Side-chain replacements in a nanobody against a FadR/GntR regulator

Target, a FadR/GntR family transcriptional regulator from Ruegeria haliotis (possibly a single domain): MPENFQSKEQLEDAANSLQVLPSGSTSRDVLDALSEMIEAEGLRIGDRLPPEVAIARQLGIGRAKVREALTSWQSMGIVVRNKKAGTRLAA

Starting nanobody: QVQLQESGGGLVQPGGSLRLSCAASGSSVSSYTLGWYRQPPGKQREWVATIEKGGSILYADSVKGRFAISRDNAKNTVYLQMNDLKPEDTAVYYCNAHDDDDSSWGQGTQVTVSS

Co-folded model of the target and the binder:
Amino acid sequence: MPENFQSKEQLEDAANSLQVLPSGSTSRDVLDALSEMIEAEGLRIGDRLPPEVAIARQLGIGRAKVREALTSWQSMGIVVRNKKAGTRLAA
Amino acid sequence: QVQLQESGGGLVQPGGSLRLSCAASGSSVSSYTLGWYRQPPGKQREWVATIEKGGSILYADSVKGRFAISRDNAKNTVYLQMNDLKPEDTAVYYCNAHDDDDSSWGQGTQVTVSS
């Protein structure tokens, strides 16, 4: 899959579209919020998602729940994760 | 479980200052990542500032240089100093505390910046 280039500013702008989650939110709620961001920002296969810390901050939740959600998507082939290249949309 | 209560909101002219407080009970603020968020009229709640459990501080670009988040562990309180206020800062301001799994919100305090 081609890897698209996105600036740090573009990733931060995408994170800004994430809606704050209510108390008691689950990893499924994180995935729903990420899906809404992907649609709203027009992200395509190969595009980077915002870093875990930025997602957690914008959603108002802890990083562990974000990591759990992204790991679930990775196991389903929806994202690919690379320590250097970050998390990219794969399907 | 931590309970949060905001205070310090009010009506202020453009260019003015306010200091918001968020009093915590039930747990120490030192155990959480602490943040301020705001909901402008007719808009969704948005992130403003964070002080992480380890002490790192971050701000939204729109408030950098004007707002300062701090905490006082002895008083179990988080603060947001807001300077050079603008009409676009008008919002209900919410305090948030979260750890790995859970988050807690206050009920909010209204800030209105109007001439």

The modelled site combined target loop residues, including Val20 and Gly60 to Gly62, with helical ones such as Arg57 and Ala64. The nanobody's framework covered Val20 and Arg57, while its CDR3 loop ran along Gly60 to Lys65. All structures and binding outcomes here were computed, not measured. Numbering is sequential along each chain rather than by an antibody scheme, and every replacement was in the binder.

The first candidate combined H98K and S103M. His98 had rested against target Gly60 and Ile61, hydrogen-bonding to the latter's backbone, and Ser103 had made a backbone hydrogen bond with Ser23. Carrying both, the binder was predicted to bind far worse than the starting design. No reliable pose emerged, so the cause could not be traced.

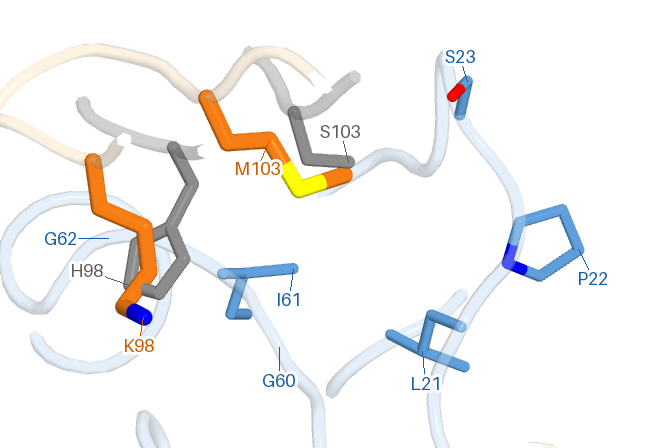
H98K and S103M near target Ser23, Gly60 and Ile61, with old side chains gray, new ones orange and target residues blue. Only one of the repeated predictions is pictured each time, with dashes for its possible hydrogen bonds; only those that persist from model to model count as bonds in the text.

T50Q and H98M changed a threonine that grazed target Arg57 and the same histidine. Once they were introduced, the predicted interaction strengthened. Gln50 lay against Arg57, and Met98 covered Gly60 through Gly62. Binder Asp100 gained backbone hydrogen bonds with Arg63 and Ala64, and Ser103 switched its bond from Ser23 to Gly60. Longer reach at 50 or a nonpolar group at 98 may have helped. This became the current lead.

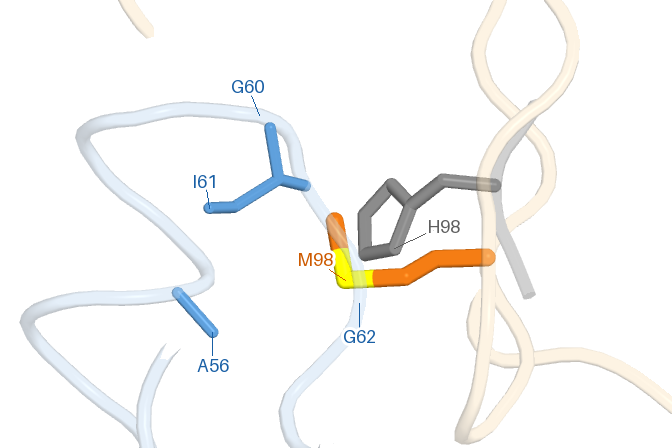
H98M beside target Gly60, Ile61 and Gly62.

N96R and D102H replaced residues that only brushed target Gly60 and Gly62, respectively. Binding-wise, the variant was predicted to be impaired. Arg96 reached Gly60 and hydrogen-bonded to the Ile61 backbone, while His102 found no steady partner. Binder Tyr37 and Met98 both lost Gly60, suggesting that the arginine crowded them out.

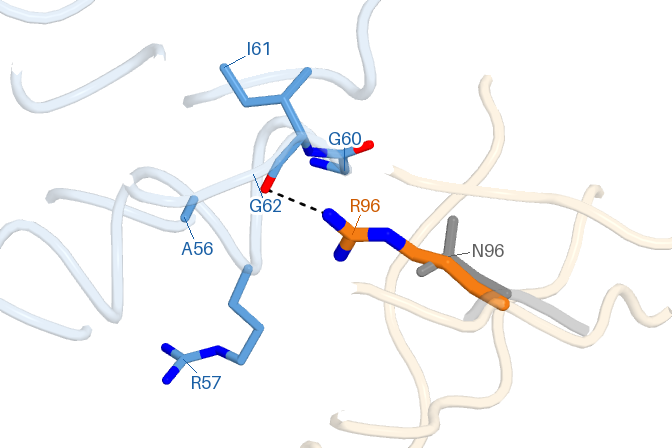
N96R near target Gly60 and Ile61.

M98Y was paired with D102H. Met98 had spanned target Gly60 to Gly62, with Asp102 at the fringe of Gly62. The binding outlook was likely strongly negative. The complex could not be modelled with confidence. A bulky ring may have fitted poorly against the loop, though the replacements were not separated.

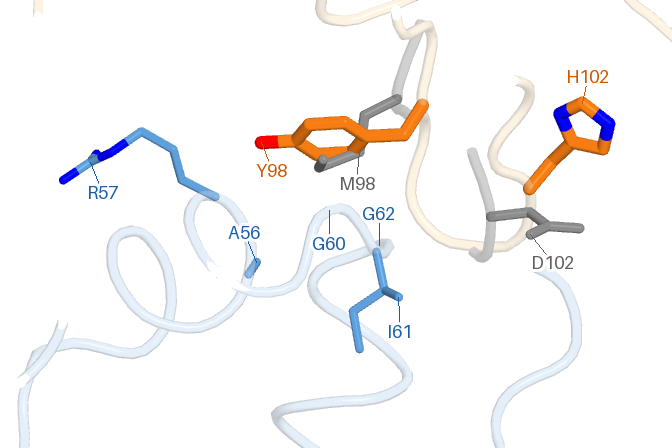
M98Y and D102H near target Gly60 to Gly62.

D100S and D102E altered Asp100, bonded backbone to backbone with target Arg63 and Ala64, and the peripheral Asp102. Carrying these, the binder was expected to bind about like the current lead, which was kept. Ser100 made the same bonds and Glu102 stayed marginal, consistent with main-chain contacts surviving a side-chain change.

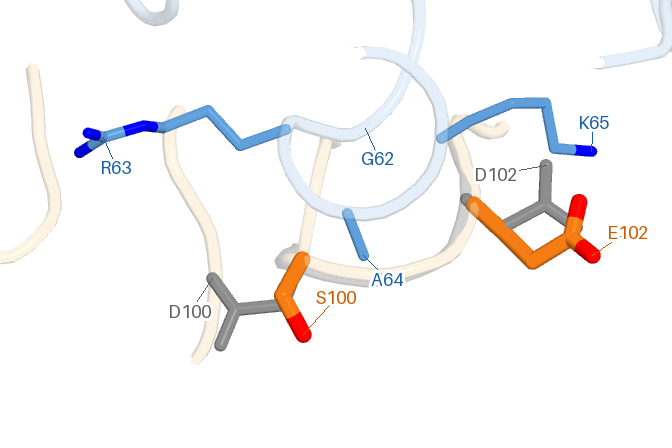
D100S and D102E beside target Gly62 to Ala64.

T33D and M98I changed a CDR1 threonine with no steady target contact and the methionine over Gly60 to Gly62. With them in place, the modelled interaction strengthened. Asp33 formed a salt bridge with target Arg63, and Ile98 held Gly60 and Ile61. Binder Asp100 gained a salt bridge with Arg67 and Asp99 a backbone bond with Arg63, although binder Lys53 now sat near that like-charged arginine. Charge pairing plausibly contributed, and this became the current lead.

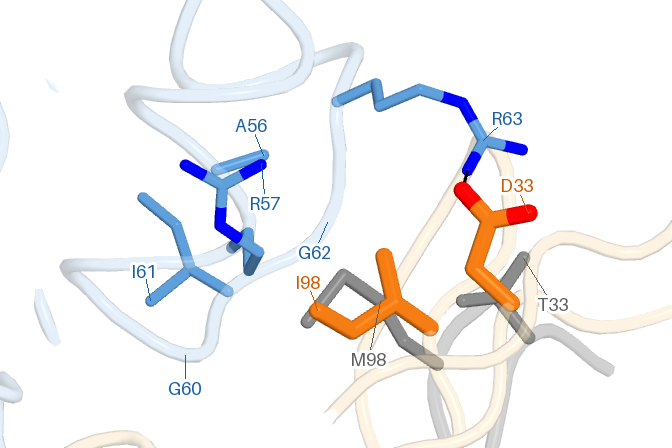
T33D and M98I with target Gly60, Ile61 and Arg63.

I98K and D101E replaced the isoleucine against target Gly60 and Ile61 and an aspartate skimming Gly62. Predicted binding was impaired. Lys98 kept both neighbours and Glu101 remained peripheral, but Arg63 lost its bonds to binder Asp33 and Asp99. Added positive charge may have disturbed that arginine.

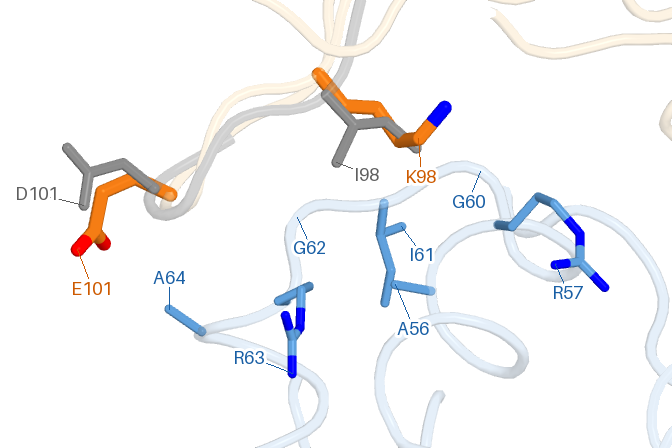
I98K and D101E near target Gly60 to Ala64.

L58I and D102W involved residues in faint contact with target Arg57 and Gly62, respectively. The outlook for binding was likely negative. Both new side chains stayed just as marginal, so the contacts did not explain the decline.

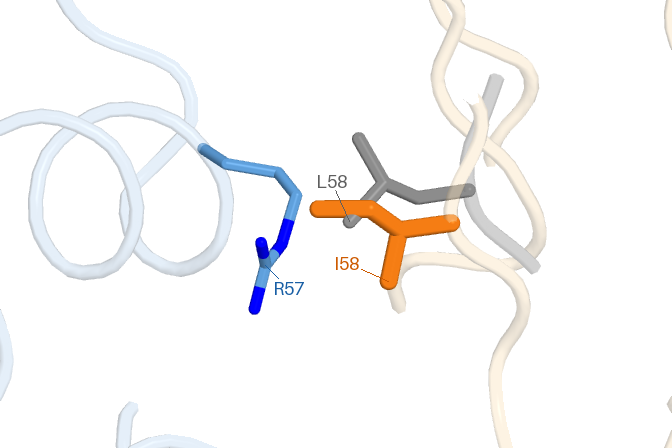
L58I beside target Arg57.

D100L and D102L removed two acids. Asp100 by now had salt bridges with target Arg63 and Arg67, besides its backbone bonds, while Asp102 hardly met Gly62. The binder carrying them was predicted to bind worse than the current lead. Leu100 kept the backbone bonds and leaned on Ala64, and Leu102 added little. The lost salt bridges were the likely cost.

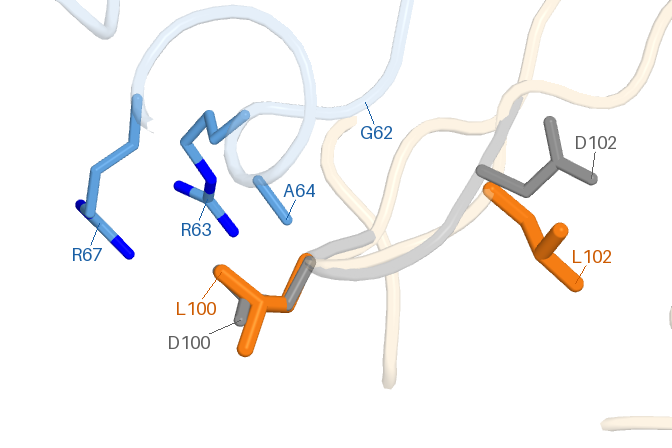
D100L and D102L near target Gly62, Arg63, Ala64 and Arg67.

N96L and I98L changed the asparagine at the edge of target Gly60 and the isoleucine over Gly60 and Ile61. Once both were introduced, the computed interaction weakened. Leu96 took up Gly60, Leu98 retained only Ile61, and Arg63 again lost binder Asp33 and Asp99. Side-chain shape here seemed to influence the neighbouring polar contacts.

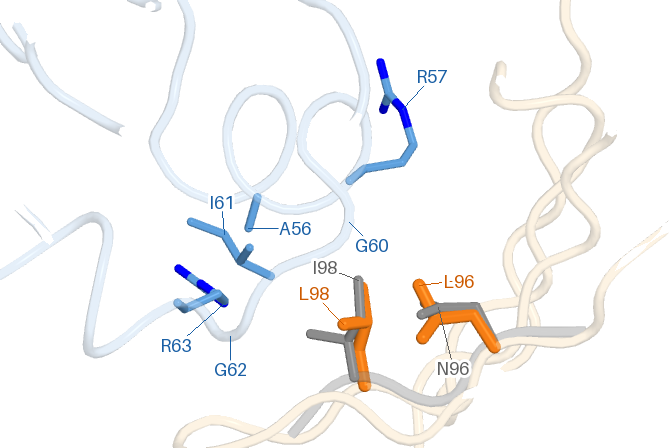
N96L and I98L near target Gly60, Ile61 and Arg63.

L58D and I98V replaced the leucine grazing target Arg57 and, again, the isoleucine on Gly60 and Ile61. In binding terms, the prediction was an impaired variant. Asp58 made a salt bridge with Arg57, but binder Gln50 lost that arginine and Trp47 lost target Gln58. Val98 shifted to Ile61 and Gly62. The new charge pair and some added CDR3 contacts apparently did not repay the lost packing.

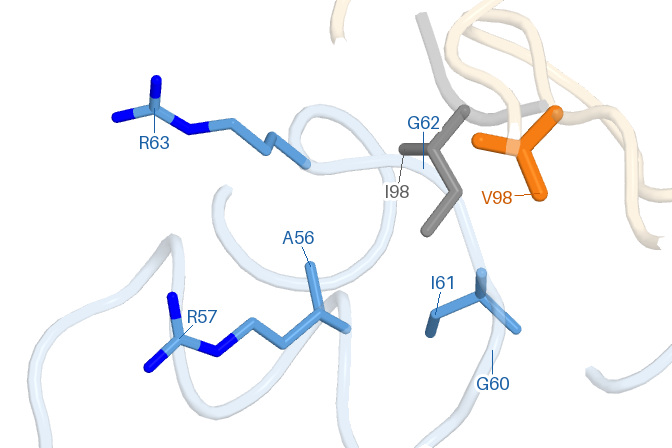
I98V beside target Gly60 to Gly62.

Q50T and L58Y changed two neighbours of target Arg57: the glutamine lying against it and the leucine just within reach. The binding outlook was likely negative. Tyr58 settled against Arg57 as Thr50 withdrew, and binder Asp99 and Asp100 lost their backbone bonds to Arg63. Contact from 58 was seemingly no substitute for contact from 50.

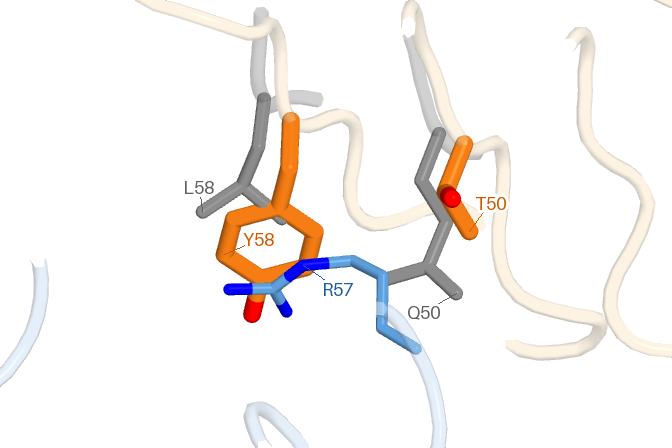
Q50T and L58Y around target Arg57.

D99A and D102H replaced the aspartate backbone-bonded to target Arg63 and the one brushing Gly62. Carrying this pair, the binder was predicted to bind better than the current lead, and took its place. Ala99 and His102 touched the target only lightly, while binder Asp100 gained contact with Ala64. Thinning a run of four aspartates may have eased repulsion within CDR3, but the contacts alone said little.

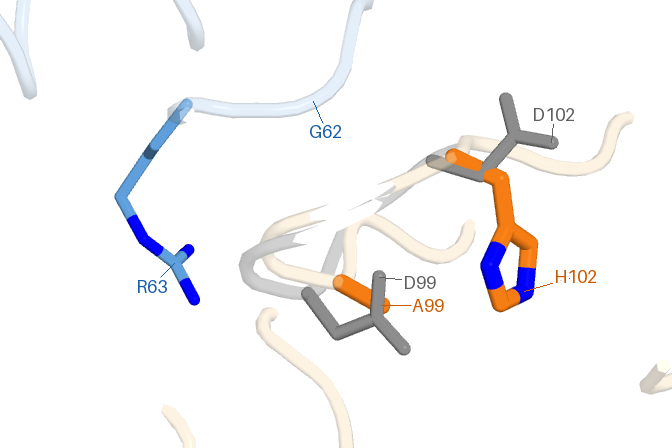
D99A and D102H near target Gly62 and Arg63.

D100T and S103T altered Asp100, which engaged target Arg63, Ala64 and Arg67, and Ser103, which bonded to the Gly60 backbone and touched Ile61. With both introduced, the predicted interaction weakened sharply. Thr103 kept the Gly60 bond, but Thr100 lost its salt bridges and backbone bonds, and binder Asp33 lost Arg63. The breakup of this polar network was the probable cause.

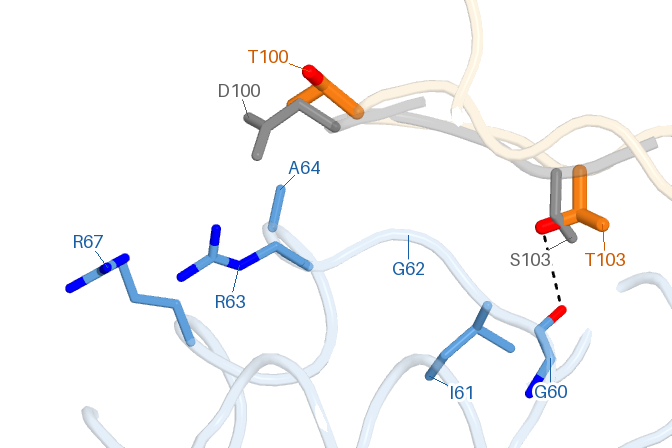
D100T and S103T with target Gly60 to Ala64 and Arg67.

I98V and D100G shortened the residue covering target Gly60 and Ile61 and the one bridging Arg63 and Arg67. Binding-wise, the variant was modelled as severely impaired. Val98 held only Ile61, Gly100 made only glancing contacts, and binder Ser103 lost Gly60 and Ile61. Lost charge and a more flexible loop could both have mattered.

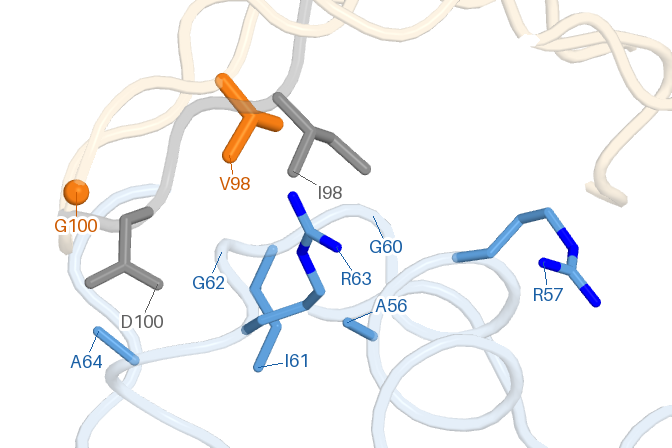
I98V and D100G near target Gly60 to Ala64.

H102M and S103T changed the histidine skirting target Gly62 and the serine against Gly60 and Ile61. The outlook was likely negative for binding. Met102 stayed marginal, while Thr103 bonded to the Gly62 backbone instead and left Ile61. The extra methyl group may have fitted less well.

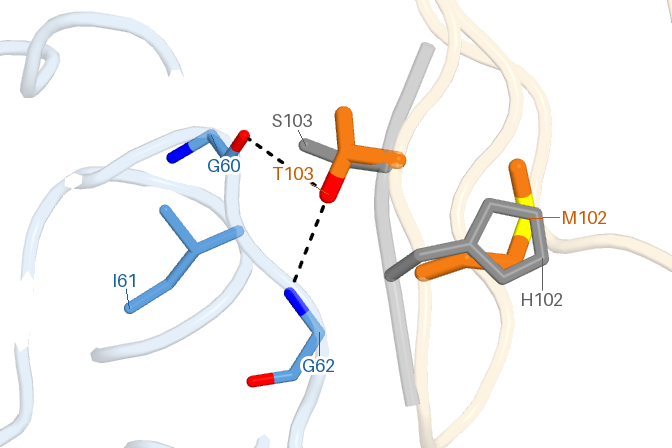
H102M and S103T beside target Gly60 to Gly62.

A99G and S103R replaced the alanine lightly touching target Gly62 and Arg63 and the serine bonded to Gly60. Carrying them, the binder was expected to bind far worse than the current lead. Gly99 stayed marginal and Arg103 kept the serine's contacts, but binder Ile98 lost Ile61 and Asp100 lost its close fit with Ala64. Bulk at 103 or flexibility at 99 may have unseated the loop.

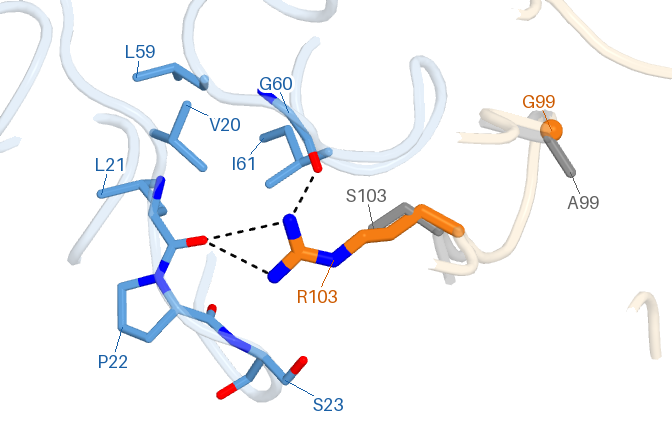
A99G and S103R near target Ser23, Gly60 and Ile61.

The best design overall carried T33D, T50Q, H98I, D99A and D102H. It had a confidently modelled interface and was predicted to bind far better than the start.

Final nanobody: QVQLQESGGGLVQPGGSLRLSCAASGSSVSSYDLGWYRQPPGKQREWVAQIEKGGSILYADSVKGRFAISRDNAKNTVYLQMNDLKPEDTAVYYCNAIADDHSSWGQGTQVTVSS

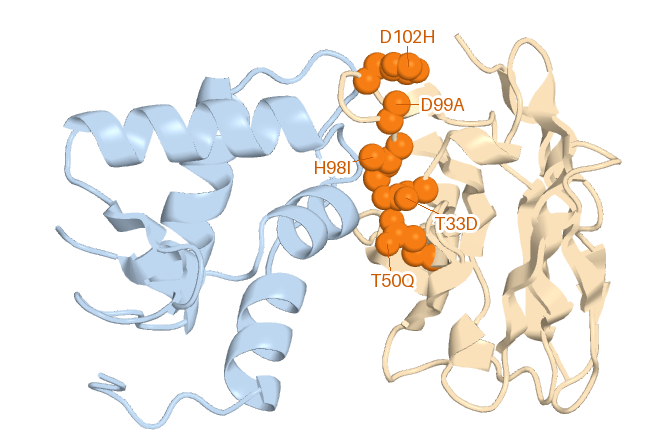
The final complex, with the target pale blue, the binder pale orange and side chains that differ from the start as orange spheres.

Because replacements came in pairs, preferences at single positions remained inferences. The predictions favored acids at binder 33 and 100, facing target Arg63 and, for 100, also Arg67. Serine was tolerated at 100 only in a design that had yet to form those salt bridges. They also favored a medium-sized nonpolar residue at 98, ideally isoleucine, over target Gly60 and Ile61, with a small serine at 103 and glutamine at 50 against Arg57. Binder Tyr37, Gln44, Arg45, Trp47 and Trp105 supplied the framework contacts around target Gln19, Val20, Arg57, Gln58 and Gly60. The acids at 99 and 102 appeared dispensable. The predictions disfavored candidates with lysine or tyrosine at 98, larger residues at 96 or 103, glycine at 99 or 100, or any of the replacements tried at 58, even when these added a contact.